# Nanobody substitutions against a gammaproteobacterial sulfotransferase family protein

An aspartate at the end of a helix marked the binding site on the target, a sulfotransferase family protein from Gammaproteobacteria. All three binding loops (CDRs) of the starting nanobody touched it. The structures and binding effects described here were computed rather than measured, and may be mistaken.

Target sequence: MIFLKSHGIIFMKPRKVAGTSFEIALSRYAKPDDIITPVSPDDEKARKDLGFSSCQNYLDQNGKQIFNNHISASEAKKKLGYPIWGDVEKCAIVRNPFDVYISLFYYHNGSSADITKLTDWYVDGDGGSYLGVNHKQYFIKGKMVIDRFIRYENFEEDILELERSVPSLKGLYDTFRNIKAKSGIRSNASYELKAVYSHHPKLKREIRRLHEFEITNFDYSSL

Starting nanobody: EVQLLESGGGEVQPGGSLRLSCAASGFTVDGKRMSWYRQAPGKQREWVSTIVLDGYTDYAESVKGRFTISRDNAKNTLYLQMSSLRAEDTAVYYCAKGKRGGFSTEGDSQDYWGQGTLVTVKP

A model of the two together, with the target as the first chain:
Amino acid sequence: MIFLKSHGIIFMKPRKVAGTSFEIALSRYAKPDDIITPVSPDDEKARKDLGFSSCQNYLDQNGKQIFNNHISASEAKKKLGYPIWGDVEKCAIVRNPFDVYISLFYYHNGSSADITKLTDWYVDGDGGSYLGVNHKQYFIKGKMVIDRFIRYENFEEDILELERSVPSLKGLYDTFRNIKAKSGIRSNASYELKAVYSHHPKLKREIRRLHEFEITNFDYSSL
Amino acid sequence: EVQLLESGGGEVQPGGSLRLSCAASGFTVDGKRMSWYRQAPGKQREWVSTIVLDGYTDYAESVKGRFTISRDNAKNTLYLQMSSLRAEDTAVYYCAKGKRGGFSTEGDSQDYWGQGTLVTVKP
Repeated sequence: MIFLKSHGIIFMKPRKVAGTSFEIALSRYAKPDDIITPVSPDDEKARKDLGFSSCQNYLDQNGKQIFNNHISASEAKKKLGYPIWGDVEKCAIVRNPFDVYISLFYYHNGSSADITKLTDWYVDGDGGSYLGVNHKQYFIKGKMVIDRFIRYENFEEDILELERSVPSLKGLYDTFRNIKAKSGIRSNASYELKAVYSHHPKLKREIRRLHEFEITNFDYSSL
Repeated sequence: EVQLLESGGGEVQPGGSLRLSCAASGFTVDGKRMSWYRQAPGKQREWVSTIVLDGYTDYAESVKGRFTISRDNAKNTLYLQMSSLRAEDTAVYYCAKGKRGGFSTEGDSQDYWGQGTLVTVKP
């Protein structure tokens, strides 16, 4: 999570959407009063090497962590309160949920994991806690709270539109693109998704049910 | 060019009602912090009410329960519905557009101001 107070924007950080790269890019624009939650030691080093702001203002007076990396929208609202929560533009990244589930599977099981185990891992295995992933960043008690979505599949267009809407963020896309290129992010073709999920009809049905919002609002294939 | 044009002021009896309007041009009121302020003769300008980006509303204690801030995005207009008016409500009322970021009831948190509309509540 990053809250750029003077820019009137908060980034709610979803999983498997290049959220850390985007948060590091946003930290270029941070001021001393802004909230920046910690990332991994490697990512903090990369942020420092770029000369961007490190994590700050995520602890209370007693050193207790009150803001965390993948904080839920509900918890962010509780900690910020009104009027601040109502007056900040809530930004998040959205990605094809069928891609998110594959990305999480490989992240937790390794890059050489057997993709035929995809349904077993989510439905009957340790991956069950990730069903409905990113919902807590987008919704509070079934109500969507994000004001601006950046589409994973359309970063250039959507980040440039953010720059037009918030001119003080000029240069954000170029900064993000350079960080993202270093991370080695891979694209996934929709016909590959059909091939994978043709062997996973139960999981495909669960993803359709749990992620109807993303599929319907961002023209993702329901497969 | 941003402009804010207030209207709907006038004279009213104690206990009466008025609806102030603020027509905006050069920006959309939807998703913006919009506020009403007032200035009585010989006094400093004071905060009256604010509507924030997501539609949350807040009010000065002196007007809670009597005044209602709202906006009509189709008309690009901010409203202040005033009821149960008192002599103490006599003032010039100003519409204001907030600066991006950093909500405050302080006047320096505002980008643009209207010219004002006079409300007179007879003694």

Residues were numbered sequentially along each chain, not by an antibody scheme, which made that aspartate D87. Each mutant was built from and compared with the parent, meaning the best design up to that point.

Mutant 1. Y56M replaced a CDR2 tyrosine that lay against target Y82 and P83. With this substitution, the nanobody was predicted to be a far poorer binder than the parent. It could not be placed reliably on the target. A flexible methionine was probably no substitute for a flat ring beside the target's tyrosine and proline rings.

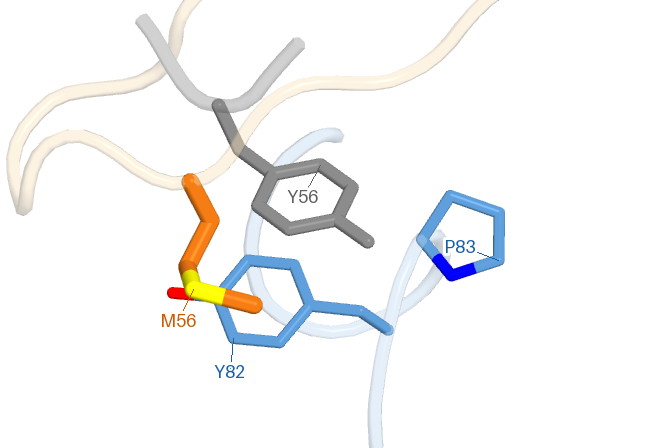
Y56M beside target Y82 and P83, with the old side chain in gray, the new one in orange and target residues in blue. Dashes in these pictures mark polar contacts in a single prediction; the text follows the consensus of the predictions, so the two can differ.

Mutant 2. R33Y changed the CDR1 arginine that rested on target D87 and formed a salt bridge with it. The computed binding outlook was strongly negative, and no dependable bound arrangement emerged. Tyrosine could offer a hydrogen bond but no positive charge, so the lost ion pair was a plausible cause.

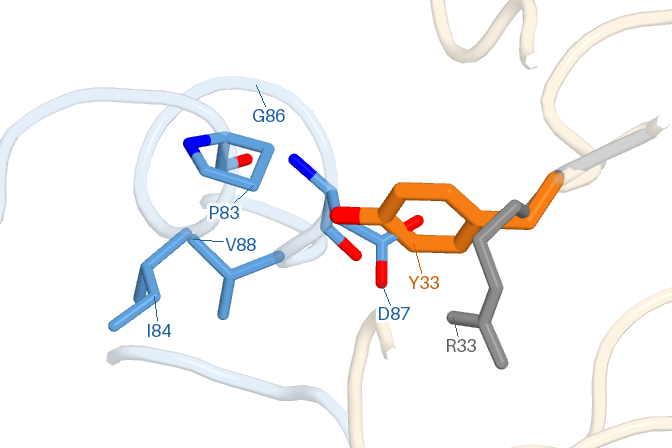
R33Y overlaid on the parent's pose, near target G86, D87 and V88.

Mutant 3. R100Q altered a CDR3 arginine that paired with target E89, hydrogen-bonded to the backbone of H7 and leaned on H7 and V166. With glutamine present, the binder's hold was expected to loosen greatly. The mutant's position on the target was uncertain. Shorter and neutral, glutamine presumably could not combine backbone bonding with attraction to the glutamate.

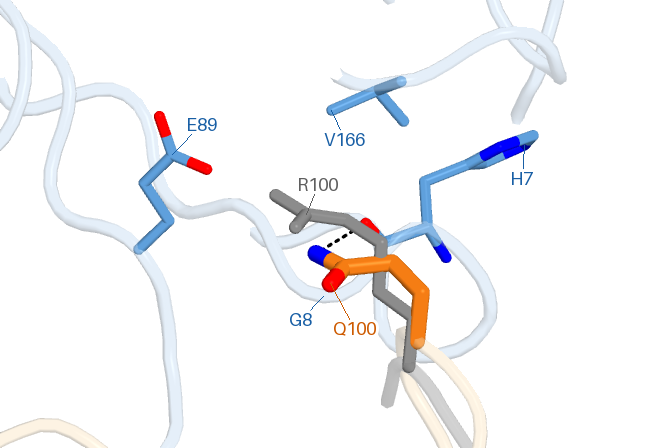
R100Q with target H7, G8, E89 and V166.

Mutant 4. L53F exchanged a CDR2 leucine that touched target D87 and shared a backbone-to-backbone hydrogen bond with G86. The substitution sharply weakened predicted binding and gave no trustworthy complex. The backbone bond needed no particular side chain, which suggested that the rigid, nonpolar ring fitted badly beside this acidic stretch.

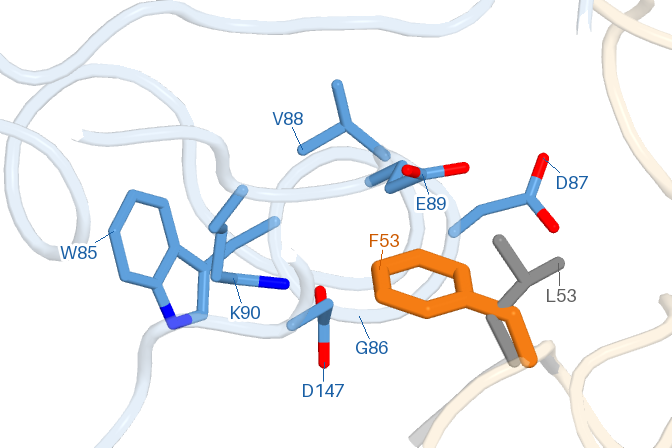
L53F superposed on the parent's pose, with target G86, D87, E89 and D147.

Mutant 5. D54E lengthened a CDR2 aspartate that sat against target Y82 and G86, hydrogen-bonding to the tyrosine and, backbone to backbone, to the glycine. The mutant's predicted affinity decreased steeply, and its placement was unresolved. Since the charge was unchanged, the extra methylene may have spoiled a closely spaced set of hydrogen bonds.

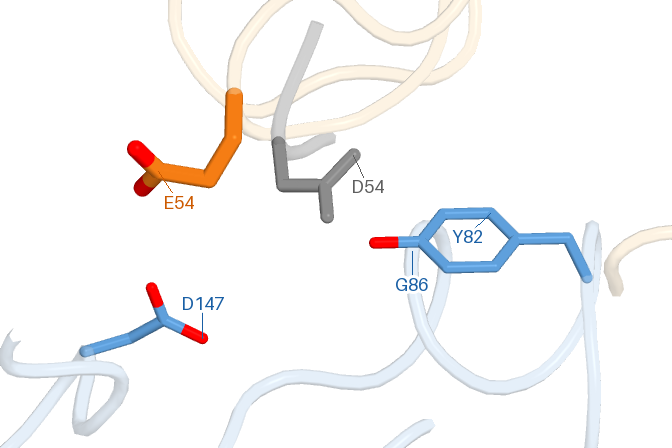
D54E laid over the parent's pose, with target Y82, G86 and D147.

Mutant 6. G101Y added a ring at a CDR3 glycine that only grazed target K5, S6 and G8. The result was modelled as a much poorer binder than the parent, with no clear way of sitting on the target. There may have been too little room for tyrosine, or the loop may have needed glycine's backbone freedom.

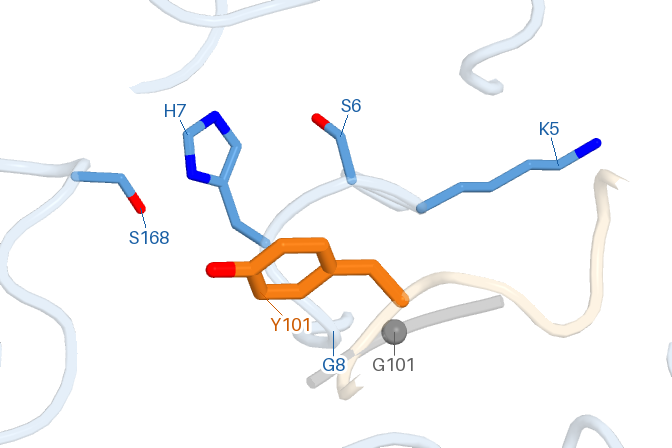
G101Y near target K5, S6, H7 and G8.

Mutant 7. L53R put arginine in place of the CDR2 leucine that contacted target D87 and bonded to the backbone of G86. The predicted binding outlook was strongly positive, and this mutant became the parent. The arginine lay along target D87, E89 and D147 and formed a salt bridge with D147. Elsewhere, binder G102 gained a backbone hydrogen bond with target K5, while binder F103 lost its packing against D87. A long, positive side chain probably complemented this cluster of acids as leucine could not.

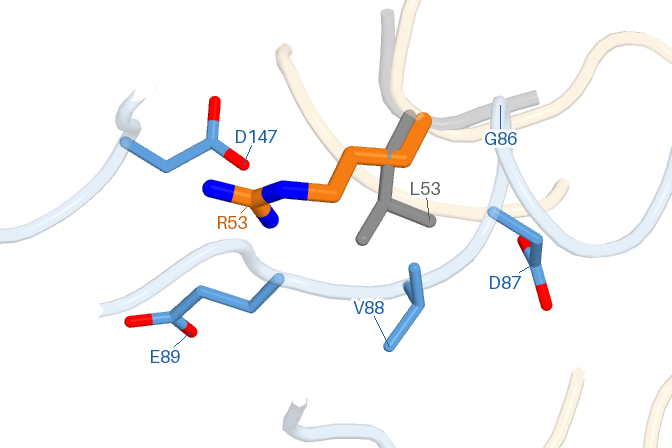
L53R among target D87, E89 and D147.

Mutant 8. V52L enlarged a CDR2 valine that rested on target G86 and D87. With leucine present, the binder's hold was expected to tighten, and the substitution was carried forward alongside L53R. The leucine met target Y82, P83 and G86, so its longer reach plausibly improved nonpolar packing. Binder R53 also gained hydrogen bonds to the target backbone at G86 and D87, and binder R100 settled against E89. In exchange, R53 lost its salt bridge to target D147, binder Y56 its contact with P83, and binder G102 its bond to K5.

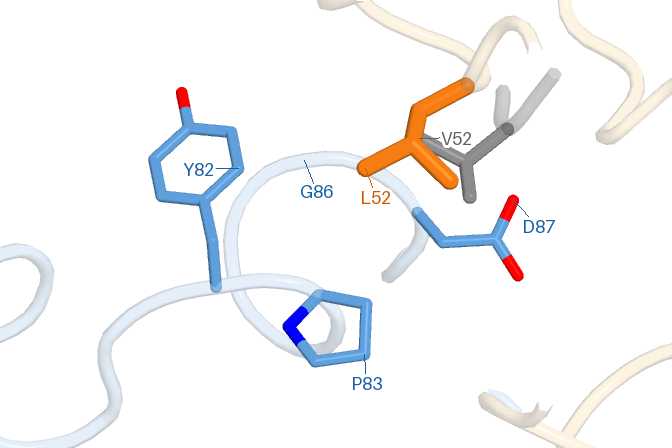
V52L with target Y82, P83, G86 and D87.

Mutant 9. R53H replaced the CDR2 arginine, which now paired with target E89 and bonded to the backbone of G86 and D87. Histidine greatly weakened computed binding, leaving no reliable picture of the contacts. Being shorter and mostly uncharged at neutral pH, it probably could not engage the acidic patch.

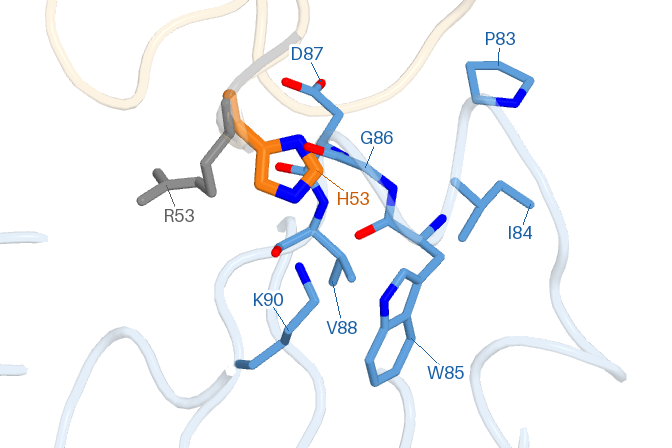
R53H overlaid on the parent's pose, near target G86, D87, V88 and K90.

Mutant 10. F103R changed a CDR3 phenylalanine that, in this parent, nestled among target F3, K5, I84, D87 and V88. The mutant's modelled affinity fell sharply. The arginine found no lasting contact, and binder R100 lost its packing against target E89, although binder L52 picked up D87. The largely nonpolar patch apparently suited a ring, and target K5 may have repelled the added charge.

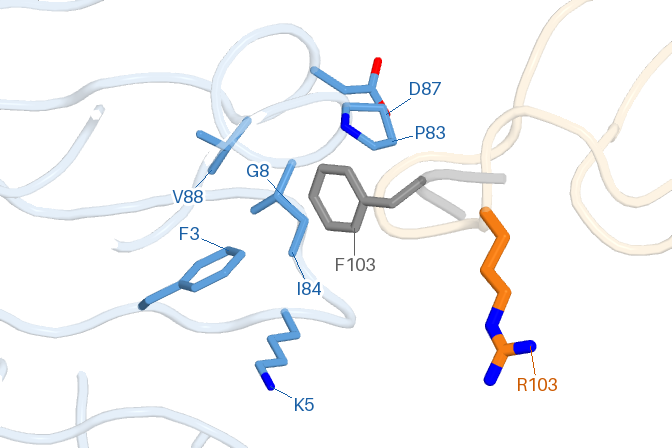
F103R among target F3, K5, I84, D87 and V88.

Mutant 11. R33L put leucine at the CDR1 position that formed a salt bridge with target D87. This mutant was predicted to bind far more poorly than the parent, and its bound geometry remained undetermined. As with tyrosine, the likely cost was leaving the aspartate without this positive partner.

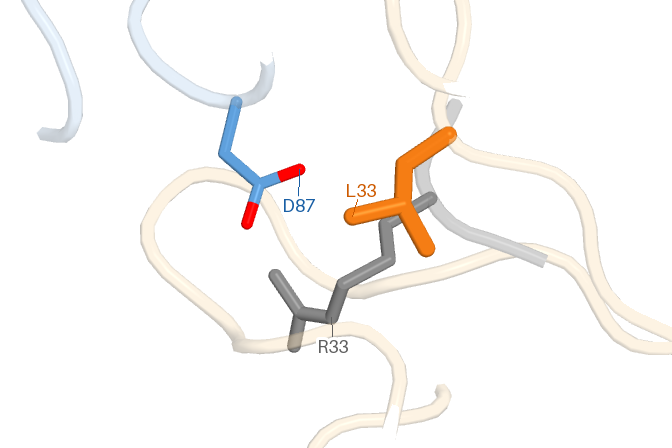
R33L beside target D87.

Mutant 12. R53F swapped the CDR2 arginine that engaged target G86, D87 and E89 for phenylalanine. The modelled outlook for binding was strongly negative, with no convincing placement on the target. The ring could supply neither charge nor side-chain hydrogen bonds, and its earlier loss to leucine suggested that its shape was also a problem.

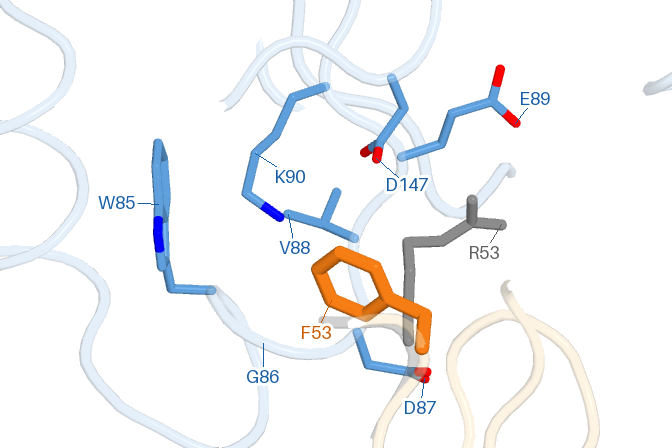
R53F superposed on the parent's pose, with target G86, D87, E89 and D147.

Mutant 13. L52F introduced a ring where the CDR2 leucine met target Y82, P83 and G86. With phenylalanine in place, the hold on the target was predicted to loosen greatly. The ring still touched P83 and G86 but no longer Y82. It was probably too bulky or rigid to fit as leucine had.

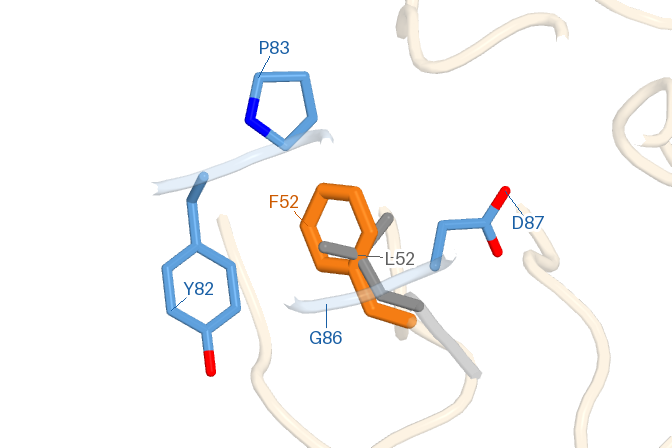
L52F next to target Y82, P83, G86 and D87.

Mutant 14. L52S put a small polar residue at the same CDR2 position, facing target Y82, P83 and G86. The substitution severely weakened predicted binding. Serine kept only G86, and packing was lost between binder D54 and target Y82 and between binder R100 and target E89. Binder R53 gained hydrogen bonds to target D87 and V88 but came close to the like charge of K90. The added bonds apparently could not offset that repulsion and the missing nonpolar contact.

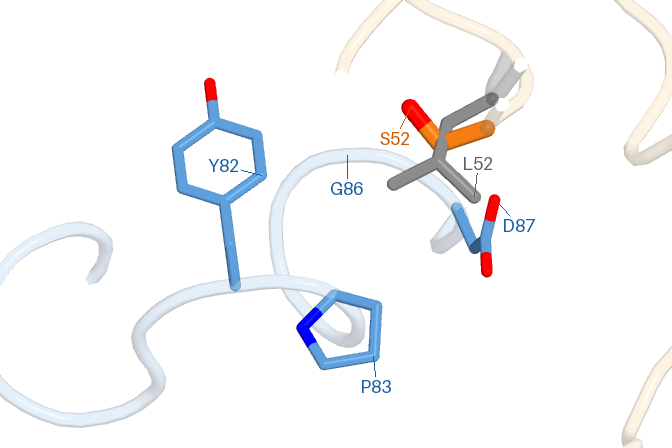
L52S with target Y82, P83, G86 and D87.

Mutant 15. R33K exchanged one positive residue for another at the CDR1 salt bridge to target D87. The mutant's computed affinity decreased, though less than with leucine. Lysine still touched D87 but formed no salt bridge, and binder R100 lost its packing against target G8 and E89. Charge alone seemed insufficient without arginine's reach and broad guanidinium group.

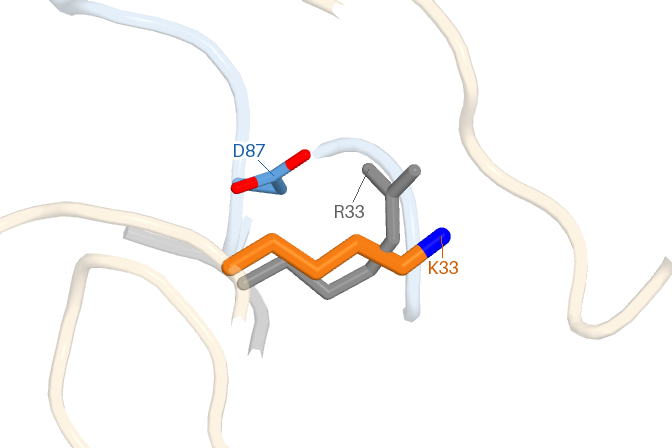
R33K beside target D87.

Mutant 16. R53K made the same exchange in CDR2, where arginine paired with target E89 and bonded to the backbone of G86 and D87. The prediction was for a much poorer binder than the parent, and no well-defined complex was obtained. Lysine's single amino group perhaps could not serve a carboxylate and the backbone at once.

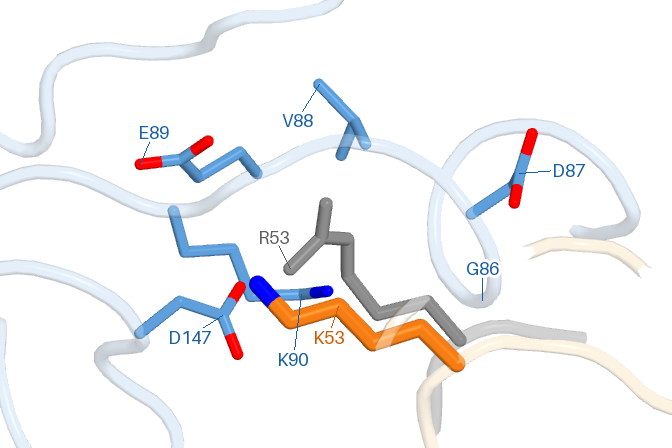
R53K laid over the parent's pose, with target G86, D87, E89 and D147.

Mutant 17. R100T shortened the CDR3 arginine that bonded to the target backbone at H7 and G8, paired with E89 and touched V166. The predicted binding outlook was negative. Threonine retained only a contact with H7, and binder D54 lost its packing against target Y82. The missing salt bridge and hydrogen bonds were the likely cause. The contacts did not explain why the drop was milder than for glutamine, which was tried in a different parent.

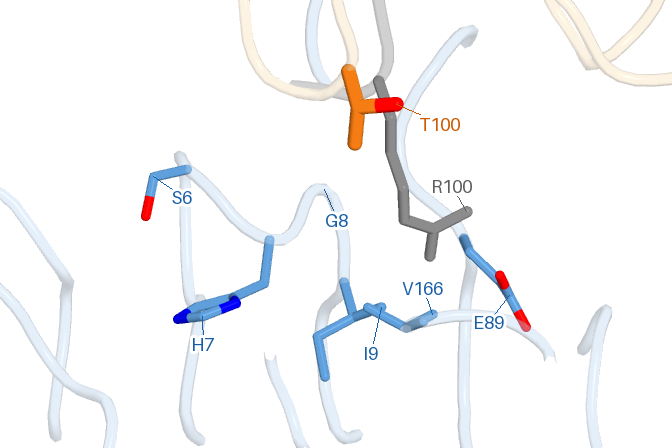
R100T near target H7, G8, E89 and V166.

The best design overall was mutant 8, which carried V52L and L53R. It was predicted to bind far better than the starting nanobody, and its interface was modelled with confidence.

Final nanobody: EVQLLESGGGEVQPGGSLRLSCAASGFTVDGKRMSWYRQAPGKQREWVSTILRDGYTDYAESVKGRFTISRDNAKNTLYLQMSSLRAEDTAVYYCAKGKRGGFSTEGDSQDYWGQGTLVTVKP

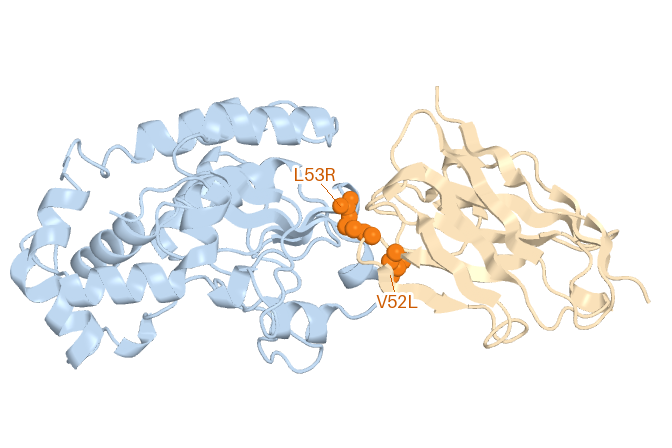
The whole final complex, with the target in pale blue, the binder in pale orange and the V52L and L53R side chains as orange spheres.

The predictions favored a binder that met the target's acidic residues with arginines. Binder R33 paired with target D87, while binder R53 and R100 both paired with target E89 and hydrogen-bonded to nearby target backbone. Neutral replacements were disfavored at all three positions, and lysine did not stand in for arginine at 33 or 53.

Around these charges, the predictions favored closely sized side chains. In the binder, that meant leucine at 52 against target Y82 and P83, the short aspartate at 54 bonding to Y82 and G86, tyrosine at 56 against Y82, and phenylalanine at 103 in the patch around target F3, I84 and V88. The binder substitutions to avoid were rings at 33, 52, 53 or 101, a small polar residue at 52, a longer acid at 54, loss of the ring at 56 and a positive charge at 103.